The site on this target, a helix-turn-helix protein from Hyphomicrobiales, posed a problem of mixed chemistry. A tryptophan-bearing loop and a partly aromatic helix lay among charged side chains, so a binder had to cover greasy surface without burying polar groups unpartnered. Every structure and every verdict on binding here came from computation, not measurement.

The target sequence was: MAHVSSHTSVQPDEWLCTKEVARLTKLSPSLYEKARLPGRWNGLPWYKIGGRVLYRKSEVLAWMDSFRIEGGVRHV

The starting binder, a nanobody, was: QVQLQESGGGLVQAGGSLRLSCAASGNTSSINAVGWYRQAPGKERELVASIYRNGVTIYADSVKGRFTISRDNAKNTVYLQMNSLKPEDTAVYYCAAVLLDYDSSGYIVPGGINYWGQGTQVTVSS

Co-folded model of the target and the binder:
């Protein structure tokens, strides 16, 4: 499977800073900063690389996709 | 309102295996992600593995190839299979869930509501 799709391991996965994640997802940077506080978890992994907080773009997109509504799940 | 109950911890020899279980009850249809964290004495709690509602899994580098997270939807239970255990895996393991949540206007609130289990001790003897 991976051998027929040059887009898997060779499709460049981007490293994003918090500001870039916020722009990509249309959500506030504060949301991501608060999720990094001790004891907090929003389901999105993050990395500390070279003294910087970075995110893997593919994981951000997978996290956003997890919010897809499939109908009837929540009623107010 | 979700309750999480961990089980499966214990004492095991290095090189051995354990399977942890996280049974969820209550409003489980709202769970977006379940993850396992661990905290060793004197260390900060760290993510071990997580699984999203869409089946995608994430692993800490220190456990890749040794641990496997999986889900049984019929039992509302997430498992952590831990193989080739090492003394440095000794910690209290916590199950955590993030729920989908909605504001009063019906929009999703990302980051949702966190629920944590009480933890289960894993001790790996050398």
């Amino acid at each position: 499977m991976a051998h027929v799709s040059s887009h898997t391991s060779v499709q460049p996965d981007e490293w994003l800073c918090t500001k870039e994640v916020a722009r990509l997802t249309k959500l506030s940077p504060s949301l991501y900063e608060k999720a990094r506080l001790p004891g907090r978890w929003n389901g999105l992994p993050w990395y500390k690389i070279g003294g910087r907080v970075l995110y893997r773009k593919s994981e951000v997109l997978a996290w956003m996709d997890s919010f897809r509504i499939e109908g009837g799940v929540r009623h107010v | 309102q979700v309750q999480l109950q961990e089980s499966g911890g214990g004492l095991v020899q290095a090189g051995g295996s354990l399977r942890l279980s996280c049974a969820a009850s209550g409003n489980t249809s709202s769970i977006n992600a379940v993850g396992w964290y661990r905290q060793a004495p004197g260390k900060e709690r760290e993510l071990v593995a997580s699984i999203y509602r869409n089946g995608v899994t994430i692993y800490a580098d220190s456990v890749k190839g040794r641990f496997t997270i999986s889900r049984d939807n019929a039992k509302n239970t997430v498992y952590l299979q831990m193989n080739s255990l090492k003394p440095e895996d000794t910690a209290v393991y916590y199950c955590a869930a993030v729920l989908l949540d909605y504001d009063s206007s019906g929009y999703i609130v990302p980051g949702g509501i966190n629920y944590w289990g009480q933890g289960t001790q894993v001790t790996v003897s050398s």

I numbered each chain sequentially, without an antibody scheme. At the outset, binder Ala33, Tyr37, Ser50, Ala96 and Val98 surrounded target Trp41, while binder Asn32, Leu100, Ile108 and Pro110 lay against target Phe67. A script chose the replacements, and each step was made on, and compared with, the best design up to that point, which I call the template.

Step 1 brought V34W, Y52L and N114D, and was flagged as probably tighter than the template in the prediction. In CDR3, Asn114 had hydrogen-bonded to the backbone of target Trp41, whereas Asp114 formed a salt bridge with target Arg40. In CDR2, Tyr52 had hydrogen-bonded to the target's Gly43 backbone and touched Gly43, Ala62, Trp63 and Ser66; the smaller Leu52 kept only Ala62 and Ser66. Nearby, binder Asn54 gained hydrogen bonds to target Asp65 and the Ala62 backbone. Trp34 in CDR1 only grazed target Trp41, as valine had. The new polar pairings may explain the gain, though no replacement was tested alone. All three were carried forward.

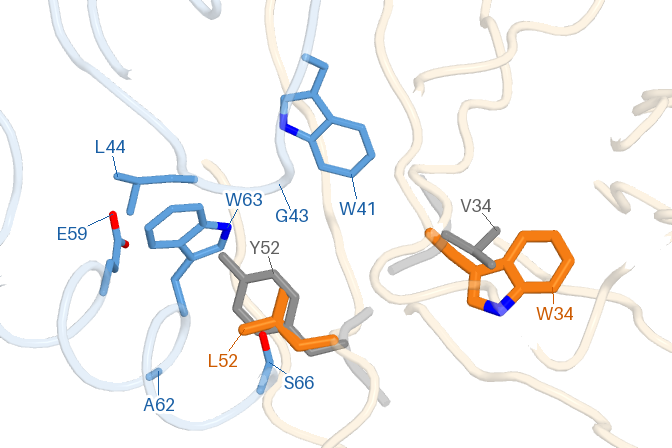
Y52L and V34W near target Trp41, Ala62, Trp63 and Ser66, with old side chains gray, new ones orange and target residues blue. In every panel, a dashed line is a polar contact in that particular model; the discussion ignores those that don't recur across predictions.

In step 2, the binder bearing V98L, P110G and D114F was predicted to stick far worse than the template. No reliable complex emerged, so only the old CDR3 contacts offered clues. Val98 had touched target Trp41 and Asn42, and Pro110 had nestled among target Leu27, Leu31, Trp63 and Phe67. Glycine would remove that ring and loosen the loop, and phenylalanine could not replace the charge that Asp114 offered target Arg40.

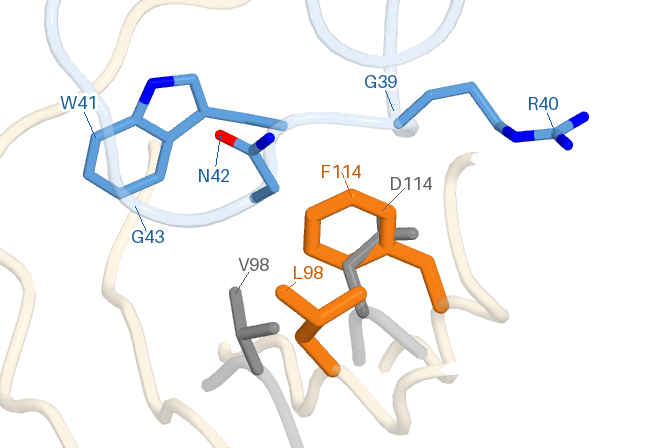
D114F and V98L beside target Arg40, Trp41 and Asn42.

Step 3 tried A33V alone, and modelled binding suffered. Ala33 in CDR1 had rested on target Trp41; valine kept that contact and added target Gly43. More contact was therefore no guarantee of a better fit, and I inferred that the branched side chain crowded a spot already suited to a methyl group.

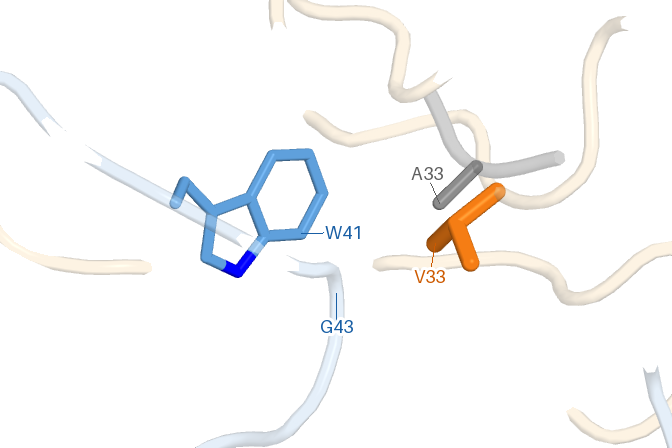
A33V beside target Trp41 and Gly43.

With G35V swapped in at step 4, the design ended up a far weaker binder by prediction. Gly35, at the end of CDR1, had only brushed target Trp41, and the valine variant could not be placed convincingly. Having no side chain may have been the glycine's contribution, leaving room for the target's indole or for the binder's own packing.

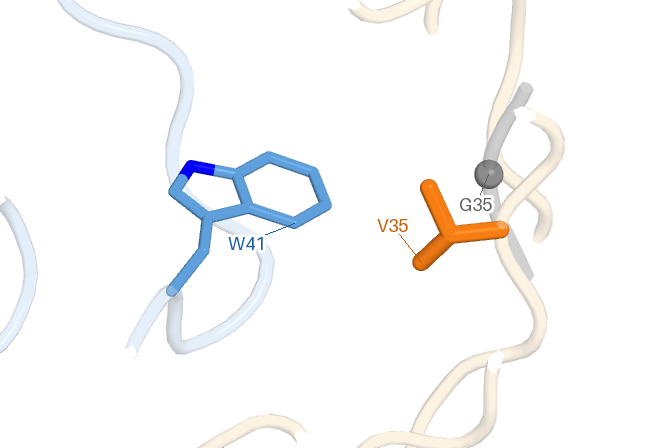
G35V next to target Trp41.

In step 5, it seemed that W34M, G35V and V98N left predicted affinity far lower. There was no dependable model of the complex. Binder Trp34 had hardly met the target, and Asn98 put an amide where valine had offered target Trp41 a nonpolar surface. Since G35V had already been very costly alone, little could be learned about its companions.

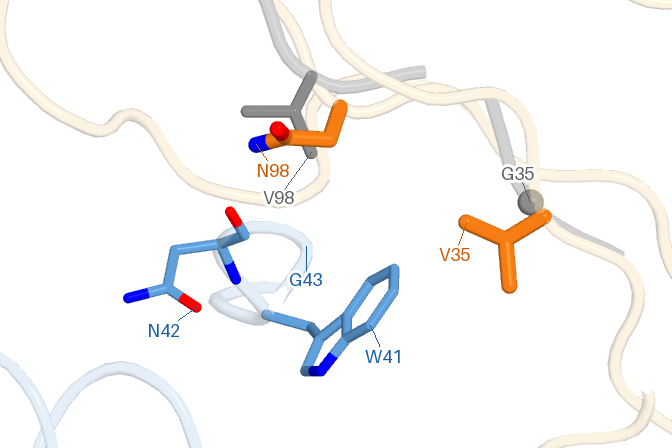
V98N and G35V near target Trp41, Asn42 and Gly43.

Step 6 combined I108L, G111L and D114I, all in CDR3, and the prediction flagged it as probably much looser than the template. Ile108 had lain on target Phe67, Gly111 had skimmed target Leu31 and Asn42, and Asp114 had paired with target Arg40. No trustworthy arrangement was found for the variant. Losing the salt bridge and adding bulk at a loop glycine were both plausible causes.

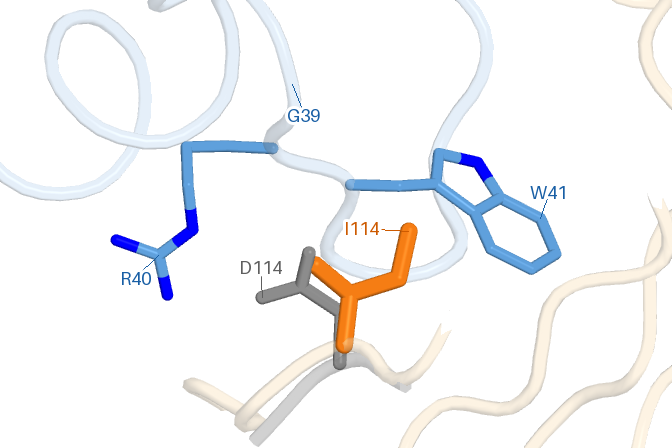
D114I near target Gly39, Arg40 and Trp41, with the variant laid onto the earlier design's pose.

In step 7, the binder bearing I58N, I108P and I113S was expected to stick better than the template. Ile58 in CDR2 had leaned on target Pro45 and Glu59. Asparagine kept the proline contact and hydrogen-bonded to the glutamate, a more natural way to meet a carboxylate. Position 108 moved from target Phe67 to Ile69 on becoming proline, which may also have stiffened CDR3, and position 113 made no lasting contact either way.

Elsewhere, binder Leu52 reached target Trp63, binder Tyr107 reached target Ile69 and binder Asp114 settled against target Trp41, while binder Pro110 let go of target Leu31. The credit could not be divided, and all three replacements joined the template.

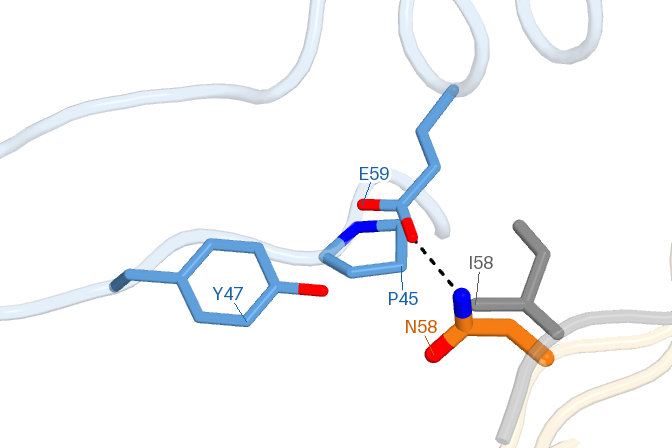
I58N beside target Pro45, Tyr47 and Glu59.

Step 8 tested Y107R alone, and modelled binding improved. Tyr107 in CDR3 had touched target Ile69 and Arg74. Arginine kept only Ile69, which its long aliphatic stem could suit, and binder Tyr102 lost its contact with target His75. The contacts did not explain the gain, as no new salt bridge or hydrogen bond appeared. Arg107 was carried forward.

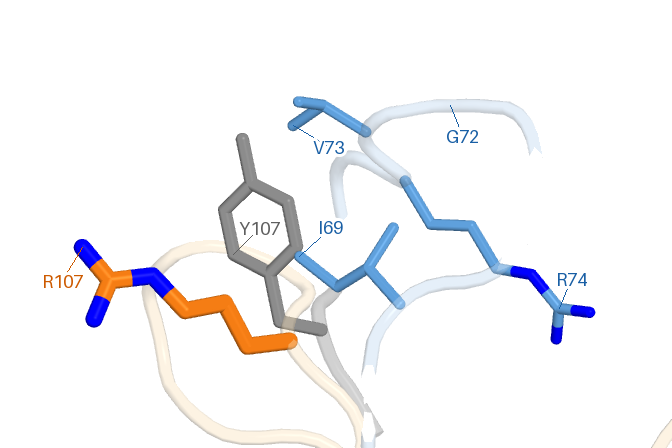
Y107R near target Ile69, Val73 and Arg74.

Swapping in L52P, V56I and P108I at step 9 gave a far weaker predicted binder. In CDR2, Leu52 had covered target Trp63 and Ser66, and Val56 had touched target Ala62; Pro108 in CDR3 had rested on target Ile69. The variant found no convincing position. Proline at 52, which lacks a backbone NH and restricts the chain, could have distorted CDR2, though that was not isolated.

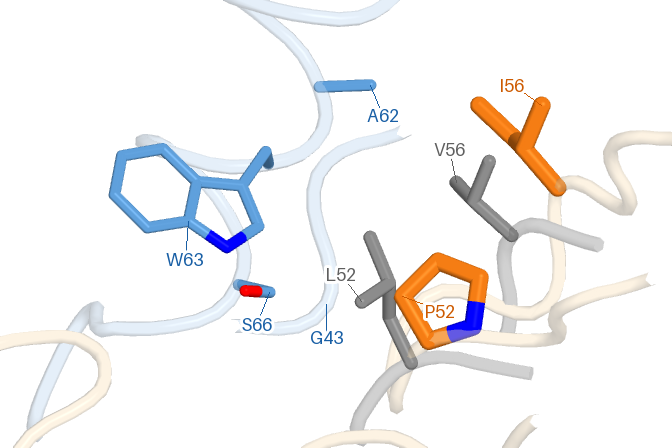
L52P and V56I near target Ala62, Trp63 and Ser66.

At step 10, Y102N, R107S and D114L appeared to leave computed affinity far lower. Leu114 still touched target Arg40 and Trp41, but the salt bridge was gone, along with the hydrogen bond Asp114 had by then made to the Trp41 backbone. Ser107 no longer reached target Ile69, and position 102 had no stable contact before or after. Framework Trp116 also left target Trp41, although binder Pro110 regained target Leu31. Nonpolar contact at 114 was probably a poor substitute for charge pairing.

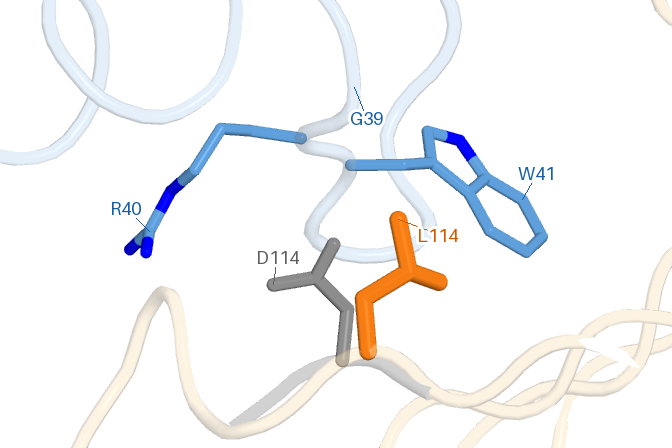
D114L beside target Gly39, Arg40 and Trp41.

Step 11, with N32D, N58L and L100N, was flagged by the prediction as probably far looser. Asn32 in CDR1 had hydrogen-bonded to target Ser66 and, like Leu100 in CDR3, lain against target Phe67. No credible complex was obtained. The replacements would put a charge and an amide against that aromatic ring, and Leu58 could not hydrogen-bond to target Glu59 as asparagine had.

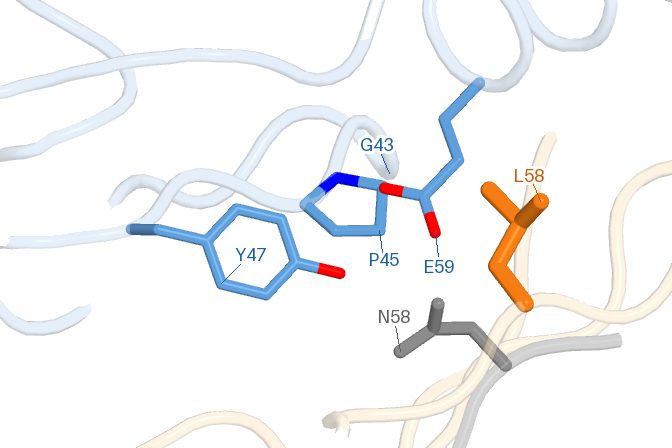
N58L near target Pro45, Tyr47 and Glu59.

In step 12, the binder bearing G35R, R53Y and P110A was predicted to hold the target far worse than the template. Arg53 in CDR2 had hydrogen-bonded to the backbone of target Ser66 and Arg68 and formed a salt bridge with target Glu70, a combination tyrosine could not reproduce. Arg35 brought bulk and charge near target Trp41, and Ala110 offered less surface to target Leu27, Trp63 and Phe67. Without a reliable model of the complex, all three remained suspects.

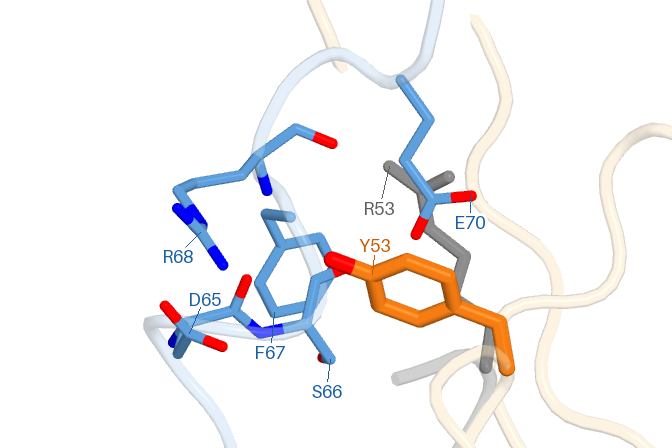
R53Y near target Ser66, Arg68 and Glu70, with the variant laid onto the earlier design's pose.

When step 13 introduced N54D, Y102F and G106N, modelled binding suffered badly. Asn54 had hydrogen-bonded to target Asp65 and the Ala62 backbone, but Asp54 merely grazed target Ser66. Aspartate lacks the amide's donor hydrogens and would likely repel Asp65. In CDR3, Asn106 touched target Arg74 where glycine had brushed His75, and position 102 still had no persistent contact. Binder Asn58 also lost its hydrogen bond to target Glu59, and binder Trp116 left target Trp41.

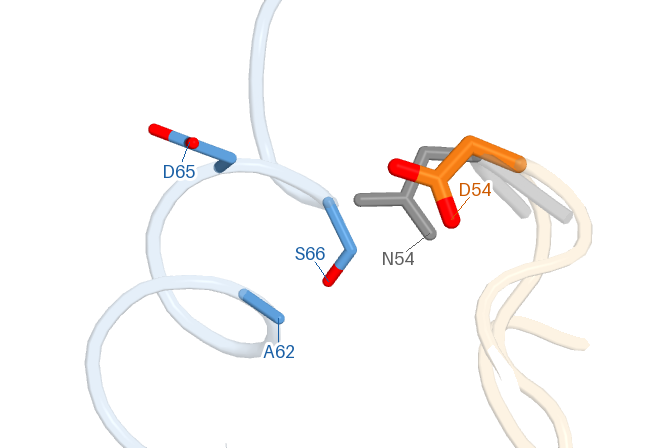
N54D beside target Ala62, Asp65 and Ser66.

Step 14 swapped in N58I, P108L and D114N, and the binder ended up far weaker in the prediction. Restoring the starting residues at 58 and 114 cost the hydrogen bond to target Glu59 and the salt bridge to target Arg40, although Asn114 still touched Arg40 and bonded to the Trp41 backbone. Leu108 shifted from target Ile69 to Phe67, and binder Trp116 left target Trp41. New contacts from binder Leu52, Pro110 and Gly112, to target Ala62, Leu31 and Arg40 respectively, evidently did not compensate.

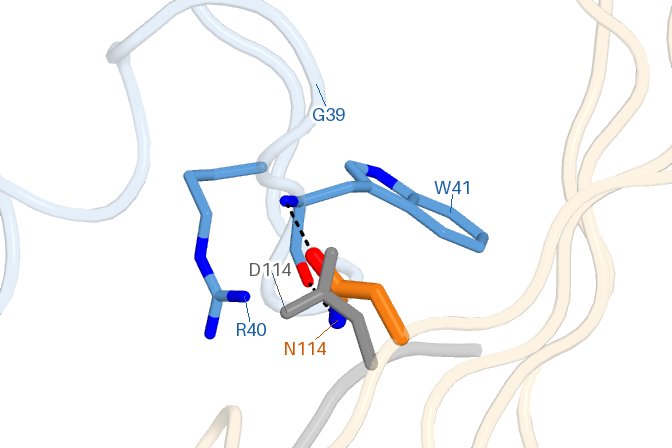
D114N beside target Gly39, Arg40 and Trp41.

In step 15, G106Q, P110G and D114F seemed to leave predicted affinity far lower. Binder Gly106 had scarcely touched target His75, while the other two replacements again removed the proline from the target's hydrophobic patch and the charge opposite target Arg40. As in step 2, no dependable complex formed, which cast suspicion on the shared pair without separating them.

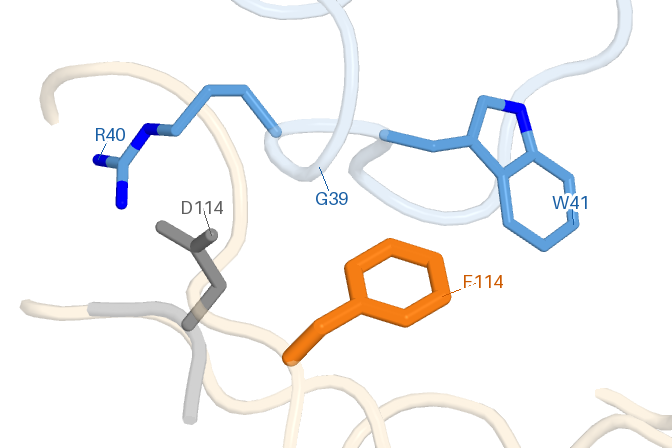
D114F near target Gly39, Arg40 and Trp41.

Step 16 brought Y102Q, D103Y and G106R, and the prediction marked it as probably far looser than the template. None of the new CDR3 residues held the target steadily, and the old ones had made little or no contact. Yet binder Pro108 lost target Ile69, and binder Asp114 and Trp116 lost their hydrogen bond and packing, respectively, with target Trp41. Only binder Asn32 gained contact, with target Ser66. The effect was presumably indirect, perhaps through the shape of the loop.

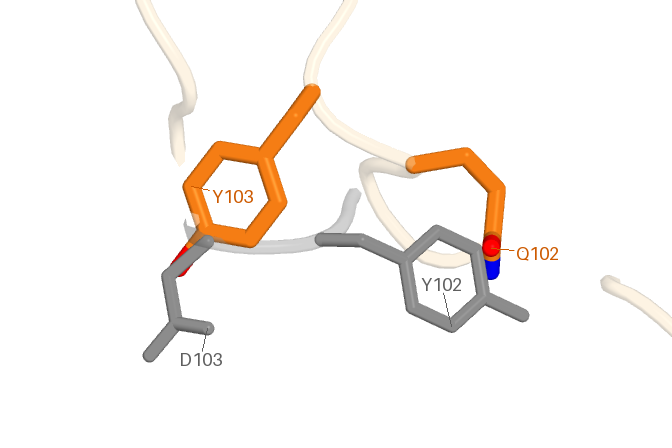
Y102Q and D103Y with the old binder laid onto the new pose, and no target residue close enough to draw.

The best design overall was the one from step 8, carrying V34W, Y52L, I58N, Y107R, I108P, I113S and N114D. It was predicted to bind far better than the start, with a confidently modelled interface.

Its sequence was: QVQLQESGGGLVQAGGSLRLSCAASGNTSSINAWGWYRQAPGKERELVASILRNGVTNYADSVKGRFTISRDNAKNTVYLQMNSLKPEDTAVYYCAAVLLDYDSSGRPVPGGSDYWGQGTQVTVSS

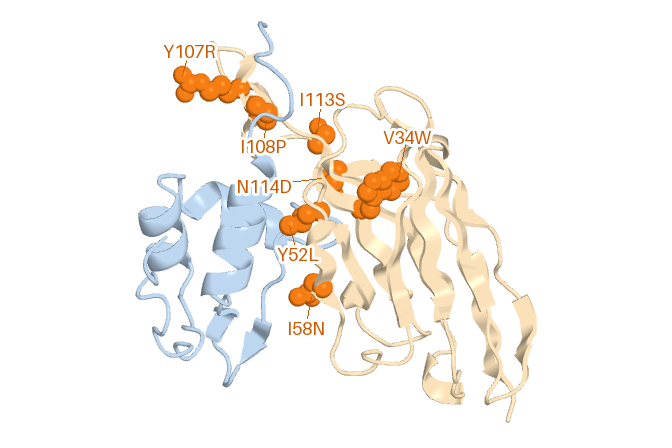
The whole final complex, with the target pale blue, the binder pale orange and side chains that differ from the start as orange spheres.

The predictions favored a close-fitting cradle for target Trp41, built from binder Ala33, Tyr37, Leu47, Ser50, Ala96, Val98 and Trp116, with alanine kept at 33 and glycine at 35. They favored nonpolar cover for the target's Leu27, Trp63, Phe67 and Ile69, shared among binder Leu52, Leu100, Pro108 and Pro110. Arginine was preferred to tyrosine at binder position 107, for reasons that stayed unclear.

Around those patches, the favored designs matched the target's polar groups: an acid at 114 for target Arg40, a base at 53 for target Glu70, and amides at 32, 54 and 58 for target Ser66, Asp65 and Glu59. These preferences rested on contacts and combined replacements, so they were less certain than the single tests at 33, 35 and 107. The predictions argued against adding bulk beside target Trp41, placing an acid next to target Asp65, trading polar partners for hydrophobic side chains, or assuming that CDR3 residues out of contact were free to change.